# Tuning an antibody against bacterial glutaredoxin

The target is a bacterial glutaredoxin, a small redox protein. The site spans two helices, a strand and nearby loops, and the binder is an antibody Fv.

Target sequence: MSNQVTVFSTDTCPYCTMMKSFLEQNDVSYTEVNVQHDQAAANRLVQATGQMGVPQTNINGEWVLGFDPSRVTELLKA

Starting design: VH: QVKLQQSGAEFVKAGASVKLSCKTSGYSISNLNMHWVKQSPGQGLEWIGEINLTLDRINYNQKFKGKATLTVDKSSSTAYMHLNSLTSEDSAVYYCTSKYFPDFSWGQGTTVTVSS VL: DIELTQSPLSLPVSLGDQASISCTSSQSLVDENIIPQLHWYLQKPGQSPKLLIYTVSNRYSGVPDRFSGSGSGTDFTLKISRVEAADLGIYFCSQRLDNIRTFGGGTKLEIK

Structure prediction before any mutation:
Amino acid sequence: MSNQVTVFSTDTCPYCTMMKSFLEQNDVSYTEVNVQHDQAAANRLVQATGQMGVPQTNINGEWVLGFDPSRVTELLKA
Amino acid sequence: QVKLQQSGAEFVKAGASVKLSCKTSGYSISNLNMHWVKQSPGQGLEWIGEINLTLDRINYNQKFKGKATLTVDKSSSTAYMHLNSLTSEDSAVYYCTSKYFPDFSWGQGTTVTVSS
Amino acid sequence: DIELTQSPLSLPVSLGDQASISCTSSQSLVDENIIPQLHWYLQKPGQSPKLLIYTVSNRYSGVPDRFSGSGSGTDFTLKISRVEAADLGIYFCSQRLDNIRTFGGGTKLEIK
């Protein structure tokens, strides 16, 4: 049915912009969490993935690190 | 820049079927989420459905399930919409529309006129 | 399906006036974190619709800055700060949620 997609981002993040654009052009709804303004979210992100960089995208509980549209597509089709 | 070129006007009898086309250029059709929209005379816009080859996704407005069938031919870079069992209520202008963010495009529309 | 109700249905103006068009959804288009797919289009006579504003507030390429969009939850607004003749026509909002897209009924912007 509907996918649960969350994009973790910061204010100035070219690859985050690219990820959001990819989702939008394919009409994929997503939640954005800007970790620059939410320290608790930033801590939870690092705790979950071991990585500090953005974008990080969670799709139905699975993590995609960085801008990886092929992996995102894989998870959206599953 | 995505360009959408739609097929010409259709004049058909009630009960017949019609297949409308929307040829894409500028980007691969497999990178597009293609939408189809109906505009009836004196009425607003109705979304018919969408098709996305990359995501293997087709969704229909419940009102148009059984009426409309969406397909894509990748080799000709053309999206199609088949309308069956036509009635006068199907007389309308039909648009295809897509985006390859941030570019949003609409076709010029195809007029379908259904006679009794 | 989510219904979008536009108000007013007809909006007569003089050139140079400010115009404001409302689009109200039958249910919230977002929880706090979802980016809403709420768009605004202008259709001039004899033409296909053309995008003005995407995702609530983003102006499409080539759209003058006198157009602005705002809103959240159920209530969304398109504003035109100074109406020009080129702005006349029918304005539609649209949304997509749960793989279903719907359109508002339209608002005709016309000269008094």

All structures and outcomes here are computed predictions of binding, not measurements. H: and L: mark the binder's heavy and light chains, target residues have no prefix, and numbering runs sequentially along each chain. Each candidate is built on and compared with the reference, the best design so far.

## 1. What happens with H:p.Asp56Asn/L:p.Asn33Ser/L:p.Arg101Ile?

Prediction: The calculation strongly disfavors this candidate. In the starting design, H:Asp56 lies against Lys77, L:Asn33 touches Thr31, and L:Arg101 forms a salt bridge with Asp27. Losing that charge pair is a plausible cost, but the candidate cannot be placed reliably on the target, so the cause stays open.

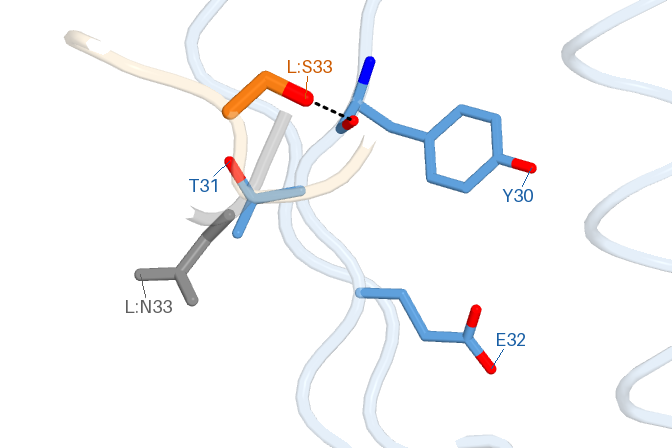
L:p.Asn33Ser near Tyr30, Thr31 and Glu32, with the old side chain gray, the new one orange and target residues blue. The close-ups each come from a single predicted structure, whose polar contacts are dashed; the text goes by what most predictions agree on, which may be fewer bonds.

## 2. What does H:p.Thr54Leu do?

Prediction: It is predicted to stabilize the complex and is carried forward. Threonine touches only Thr73, whereas leucine also reaches Phe22. The longer, nonpolar side chain probably helps by covering part of that aromatic ring.

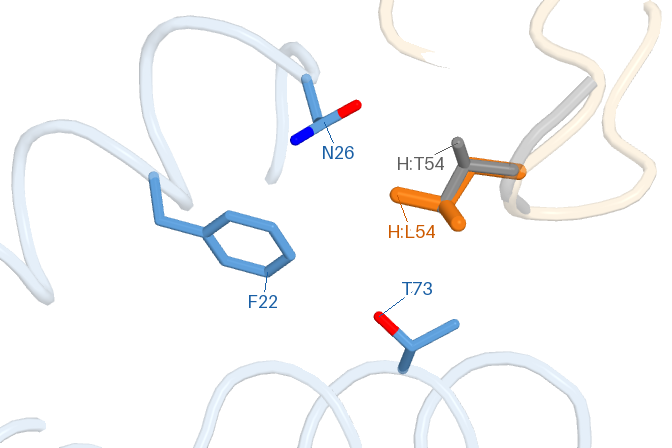
H:p.Thr54Leu beside Phe22, Asn26 and Thr73.

## 3. How does H:p.Arg57His fare?

Prediction: Marked destabilization is expected, and the reference stands. Arginine hydrogen-bonds to the backbone of Asn26, while histidine, apparently too short, finds no lasting contact. H:Asn33 also loses its packing against Asn26.

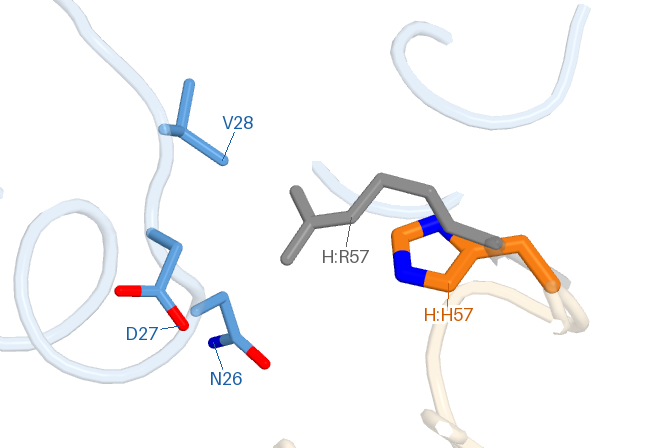
H:p.Arg57His with Asn26, Asp27 and Val28.

## 4. What follows from H:p.Lys99Arg/L:p.Ile34Phe/L:p.Ile35Val?

Prediction: The set is favored by the calculation and becomes the reference. L:Phe34 rests against Ser29 and Thr31, which isoleucine only grazes, and L:Val35 preserves the packing and backbone hydrogen bond with Tyr30. H:Arg99 stays against Gln25 but gives up lysine's bonds to Asp27 and the Glu24 backbone.

Elsewhere, new hydrogen bonds join L:Gln37 to the Val28 backbone and L:Thr55 to Glu24. A closer light-chain fit may outweigh the losses, though this comparison singles out no one change.

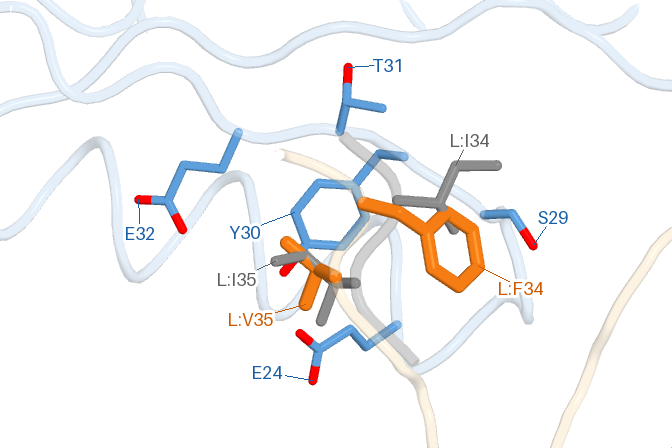
L:p.Ile34Phe/L:p.Ile35Val with Glu24 and Ser29 through Glu32.

## 5. What is the effect of L:p.Arg96Lys?

Prediction: The change is strongly disfavored. Lysine keeps arginine's contacts with Asp27 and adds a hydrogen bond to Ser29. However, H:Arg57 loses a bond to the Asp27 backbone, and the new bonds from L:Gln37 and L:Thr55 disappear. The cost seems to fall on the surrounding network, even though charge is conserved.

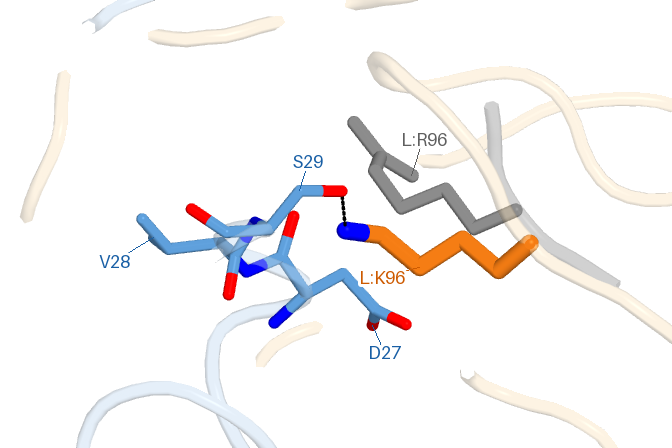
L:p.Arg96Lys beside Asp27, Val28 and Ser29.

## 6. What about L:p.Phe34Ser?

Prediction: Serine is predicted to destabilize the complex, so phenylalanine stays. Its packing against Ser29 and Thr31 is lost in the candidate, as are the backbone bonds from L:Asn33 to Glu32 and L:Val35 to Tyr30. The loop finds other contacts, including one from L:Asp31 to Ser29, but the ring appears to help hold it along the target's strand.

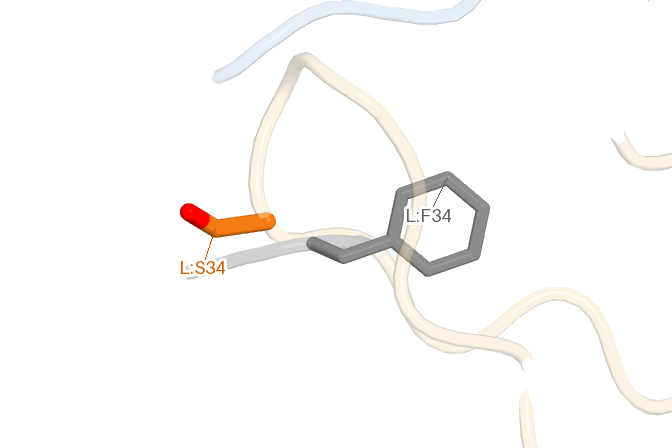
L:p.Phe34Ser, with the old binder laid onto the new pose and no target residue close enough to draw.

## 7. How does H:p.Pro102Phe/L:p.Arg96His compare?

Prediction: The calculation favors the pair, and both changes are kept. Where proline has no steady contact, H:Phe102 lies across Thr17, Met18 and Ser21. Nearby, H:Phe101 gains Met18 and H:Arg99 bonds to Ser21, although H:Tyr100 leaves Gln25. L:His96 retains arginine's packing and backbone bond at Asp27. Broader coverage of the helix is a likely explanation, but neither change is tested alone.

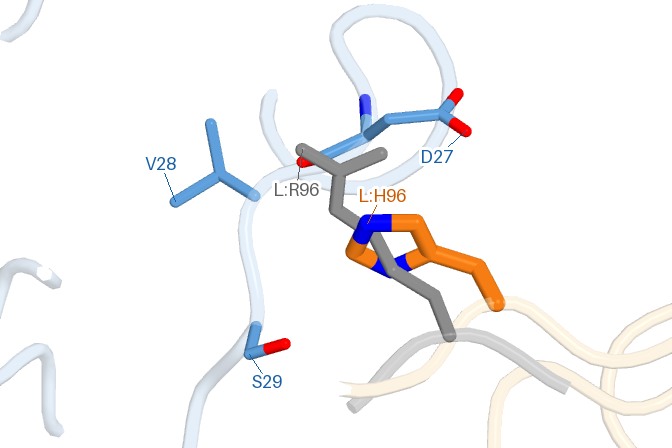
L:p.Arg96His with Asp27, Val28 and Ser29.

## 8. What does H:p.Arg99Val do?

Prediction: It is expected to destabilize the complex greatly. In the current reference, arginine hydrogen-bonds to Ser21, forms a salt bridge with Glu24 and touches Gln25. Valine keeps only the last contact, and H:His35 loses its bond to Asp27. This polar patch seems to need reach and positive charge that valine lacks.

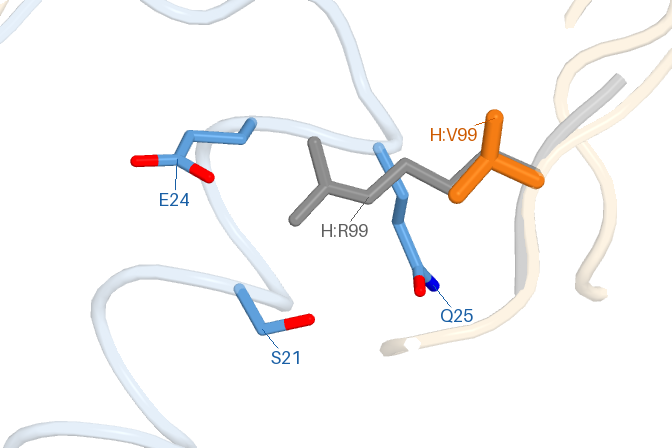
H:p.Arg99Val facing Ser21, Glu24 and Gln25.

## 9. What happens with H:p.Leu54Phe/H:p.Arg99Lys?

Prediction: This pair is heavily disfavored. It alters both the leucine against Phe22 and Thr73 and the arginine bonded to Ser21 and Glu24. No trustworthy arrangement of the complex emerges, so contacts cannot show which change is responsible.

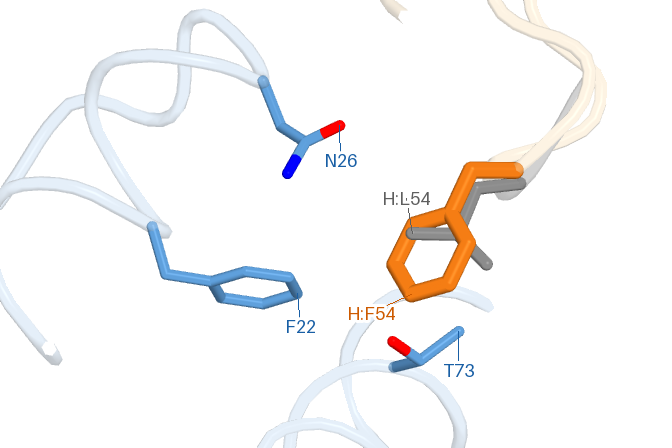
H:p.Leu54Phe near Phe22, Asn26 and Thr73.

## 10. How does H:p.Asn52Phe/H:p.Phe102Leu fare?

Prediction: A large destabilization is computed. H:Phe52 touches Asn26 but cannot supply asparagine's hydrogen bond, and H:Leu102 keeps Ser21 while missing Thr17 and Met18. H:Leu54 also parts from Phe22. Any of these losses could matter, and a new salt bridge from H:Arg57 to Asp27 does not appear to compensate.

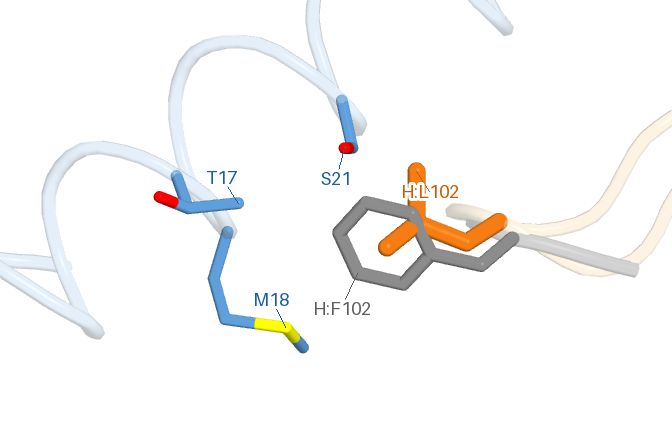
H:p.Phe102Leu with Thr17, Met18 and Ser21.

## 11. What comes of H:p.Asn33Tyr/L:p.Asp31Asn/L:p.Phe34Ile?

Prediction: The trio is strongly disfavored by the calculation. H:Tyr33 presses against Gln25, Asn26 and Asp27, which asparagine only brushes. Meanwhile, L:Asn31 loses a faint contact with Thr31, and L:Ile34 merely skims the surface that phenylalanine covers. L:Asn33 and L:Gln37 lose their bonds to the target backbone, suggesting a loosened light-chain loop.

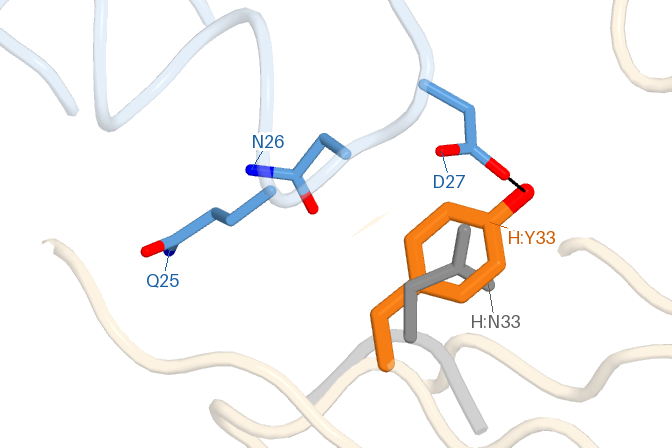
H:p.Asn33Tyr beside Gln25, Asn26 and Asp27.

## 12. What about H:p.Asn33Phe/L:p.Val35Ile?

Prediction: Together they are predicted to destabilize the complex sharply. Both add packing, H:Phe33 against Gln25 through Asp27 and L:Ile35 against Glu32. Yet H:Arg57 loses its bond to the Asn26 backbone, and H:Phe102 leaves Met18. A ring at heavy-chain position 33 may displace useful contacts here and in candidate 11, though other changes accompany it both times.

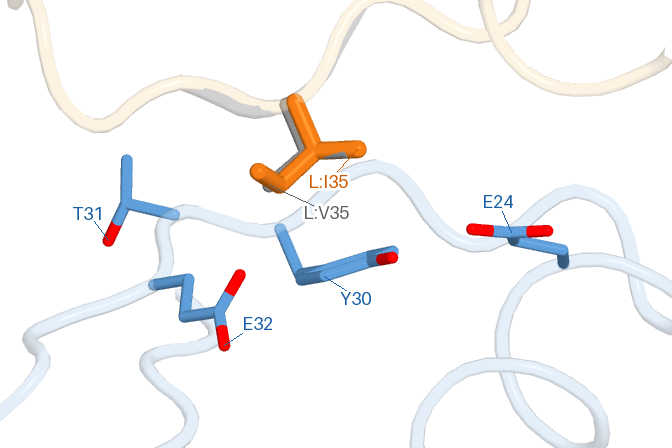
L:p.Val35Ile with Glu24, Tyr30, Thr31 and Glu32.

## 13. What follows from H:p.Phe101Ile/H:p.Phe102Leu/L:p.Asn33Asp?

Prediction: The calculation disfavors this candidate by a wide margin. H:Ile101 holds Met18 and Phe22 but loses Ser21 and Phe67, while H:Leu102 misses Met18. L:Asp33 still touches Thr31 but lacks the backbone bond to Glu32, perhaps because the two acids repel. Reduced nonpolar coverage may also contribute.

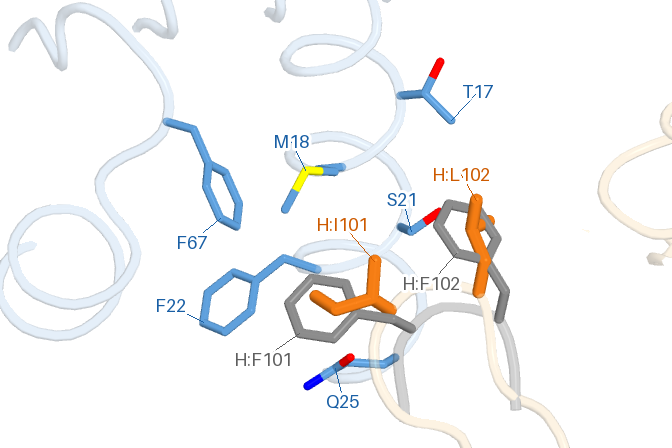
H:p.Phe101Ile/H:p.Phe102Leu among Thr17, Met18, Ser21, Phe22, Gln25 and Phe67.

## 14. How does H:p.Phe101Ile/L:p.Val35Thr compare?

Prediction: The modelled complex is greatly destabilized. H:Ile101 keeps its backbone bonds but no longer packs against Ser21 or Phe67. L:Thr35, similar to valine in size but polar, loses both the packing and the backbone bond with Tyr30. Either loss could account for the result.

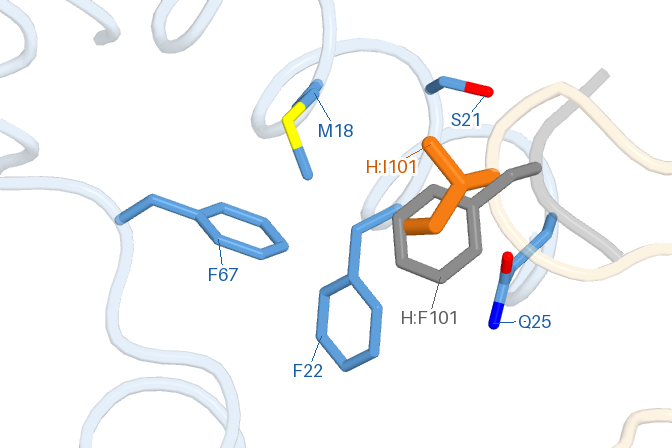
H:p.Phe101Ile with Met18, Ser21, Phe22, Gln25 and Phe67.

## 15. What is the effect of L:p.Val35Leu?

Prediction: Leucine is disfavored, and valine stays. The position loses its hold on Tyr30, although L:Phe34 picks up contact with that residue. Valine and isoleucine both maintain the backbone bond, unlike leucine or threonine, which suggests a need for a nonpolar side chain branched next to the backbone.

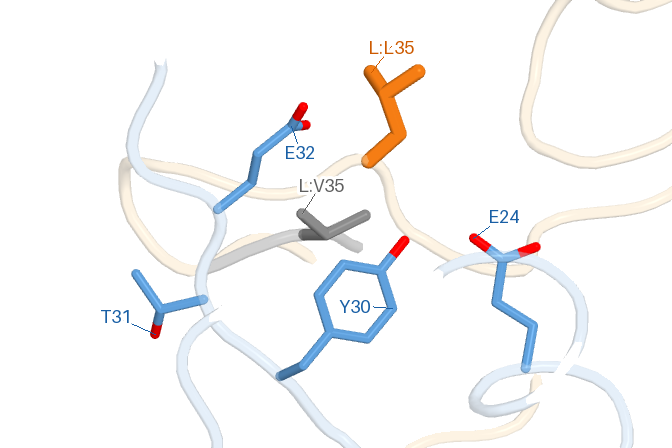
L:p.Val35Leu near Glu24, Tyr30, Thr31 and Glu32.

## 16. What happens with H:p.Arg99Val/L:p.Phe34Gly?

Prediction: Strong destabilization is expected. The changes remove the arginine that bonds to Ser21 and Glu24 and the ring that covers Ser29 and Thr31. The new pose is too uncertain to interpret, but the outcome agrees with candidates 6 and 8.

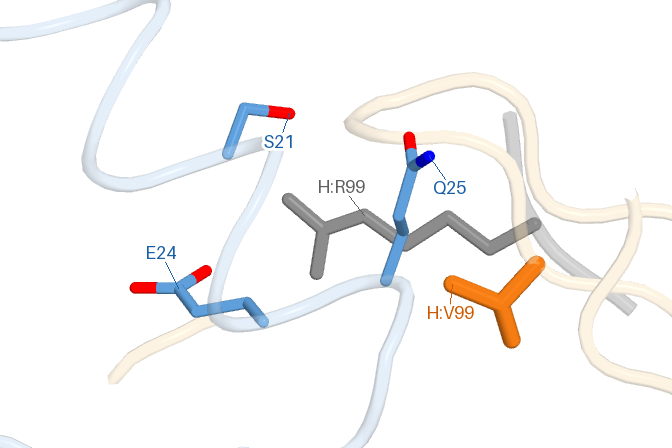
H:p.Arg99Val, laid onto the earlier design's pose, with Ser21, Glu24 and Gln25.

## Which design comes out best?

Candidate 7 is best, and the calculation favors it far above the start. It carries H:p.Thr54Leu/H:p.Lys99Arg/H:p.Pro102Phe and L:p.Ile34Phe/L:p.Ile35Val/L:p.Arg96His, and its interface is modelled with confidence.

Final design: VH: QVKLQQSGAEFVKAGASVKLSCKTSGYSISNLNMHWVKQSPGQGLEWIGEINLLLDRINYNQKFKGKATLTVDKSSSTAYMHLNSLTSEDSAVYYCTSRYFFDFSWGQGTTVTVSS VL: DIELTQSPLSLPVSLGDQASISCTSSQSLVDENFVPQLHWYLQKPGQSPKLLIYTVSNRYSGVPDRFSGSGSGTDFTLKISRVEAADLGIYFCSQHLDNIRTFGGGTKLEIK

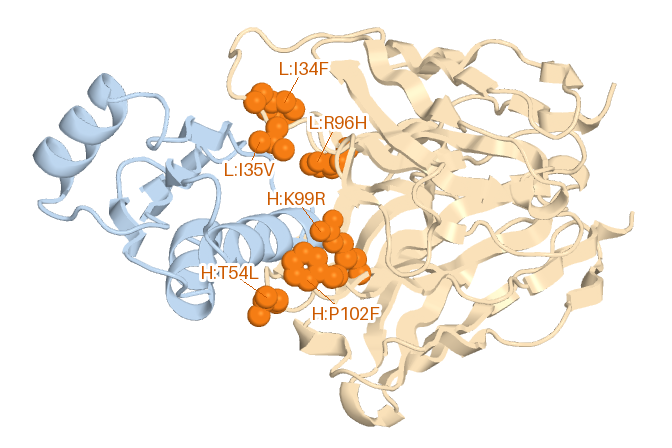
The final complex, with the target pale blue, the binder pale orange and side chains that differ from the start as orange spheres.

## What does this target want from a binder?

On the helices, the predictions favor broad nonpolar coverage: H:Phe101 and H:Phe102 around Met18 and Ser21, and H:Leu54 against Phe22 and Thr73. Beside them, the long, positive H:Arg99 pairs with Glu24.

Around Asn26 and Asp27, they favor polar partners: H:His35, H:Asn52, H:Arg57 and L:His96 for hydrogen bonds, and L:Arg101 for a salt bridge. Along Ser29 to Glu32, they favor aromatic L:Phe34 between L:Asn33 and compact L:Val35, whose backbones pair with the target's.

Single changes argue against shortening H:Arg57 or H:Arg99, and against light-chain serine at 34, leucine at 35 or lysine at 96. Combined changes suggest, less firmly, avoiding heavy-chain rings at 33 or 52 and aliphatic replacements at 101 or 102. Above all, the predictions favor added packing that leaves the backbone bonds to Asn26, Asp27 and Tyr30 intact.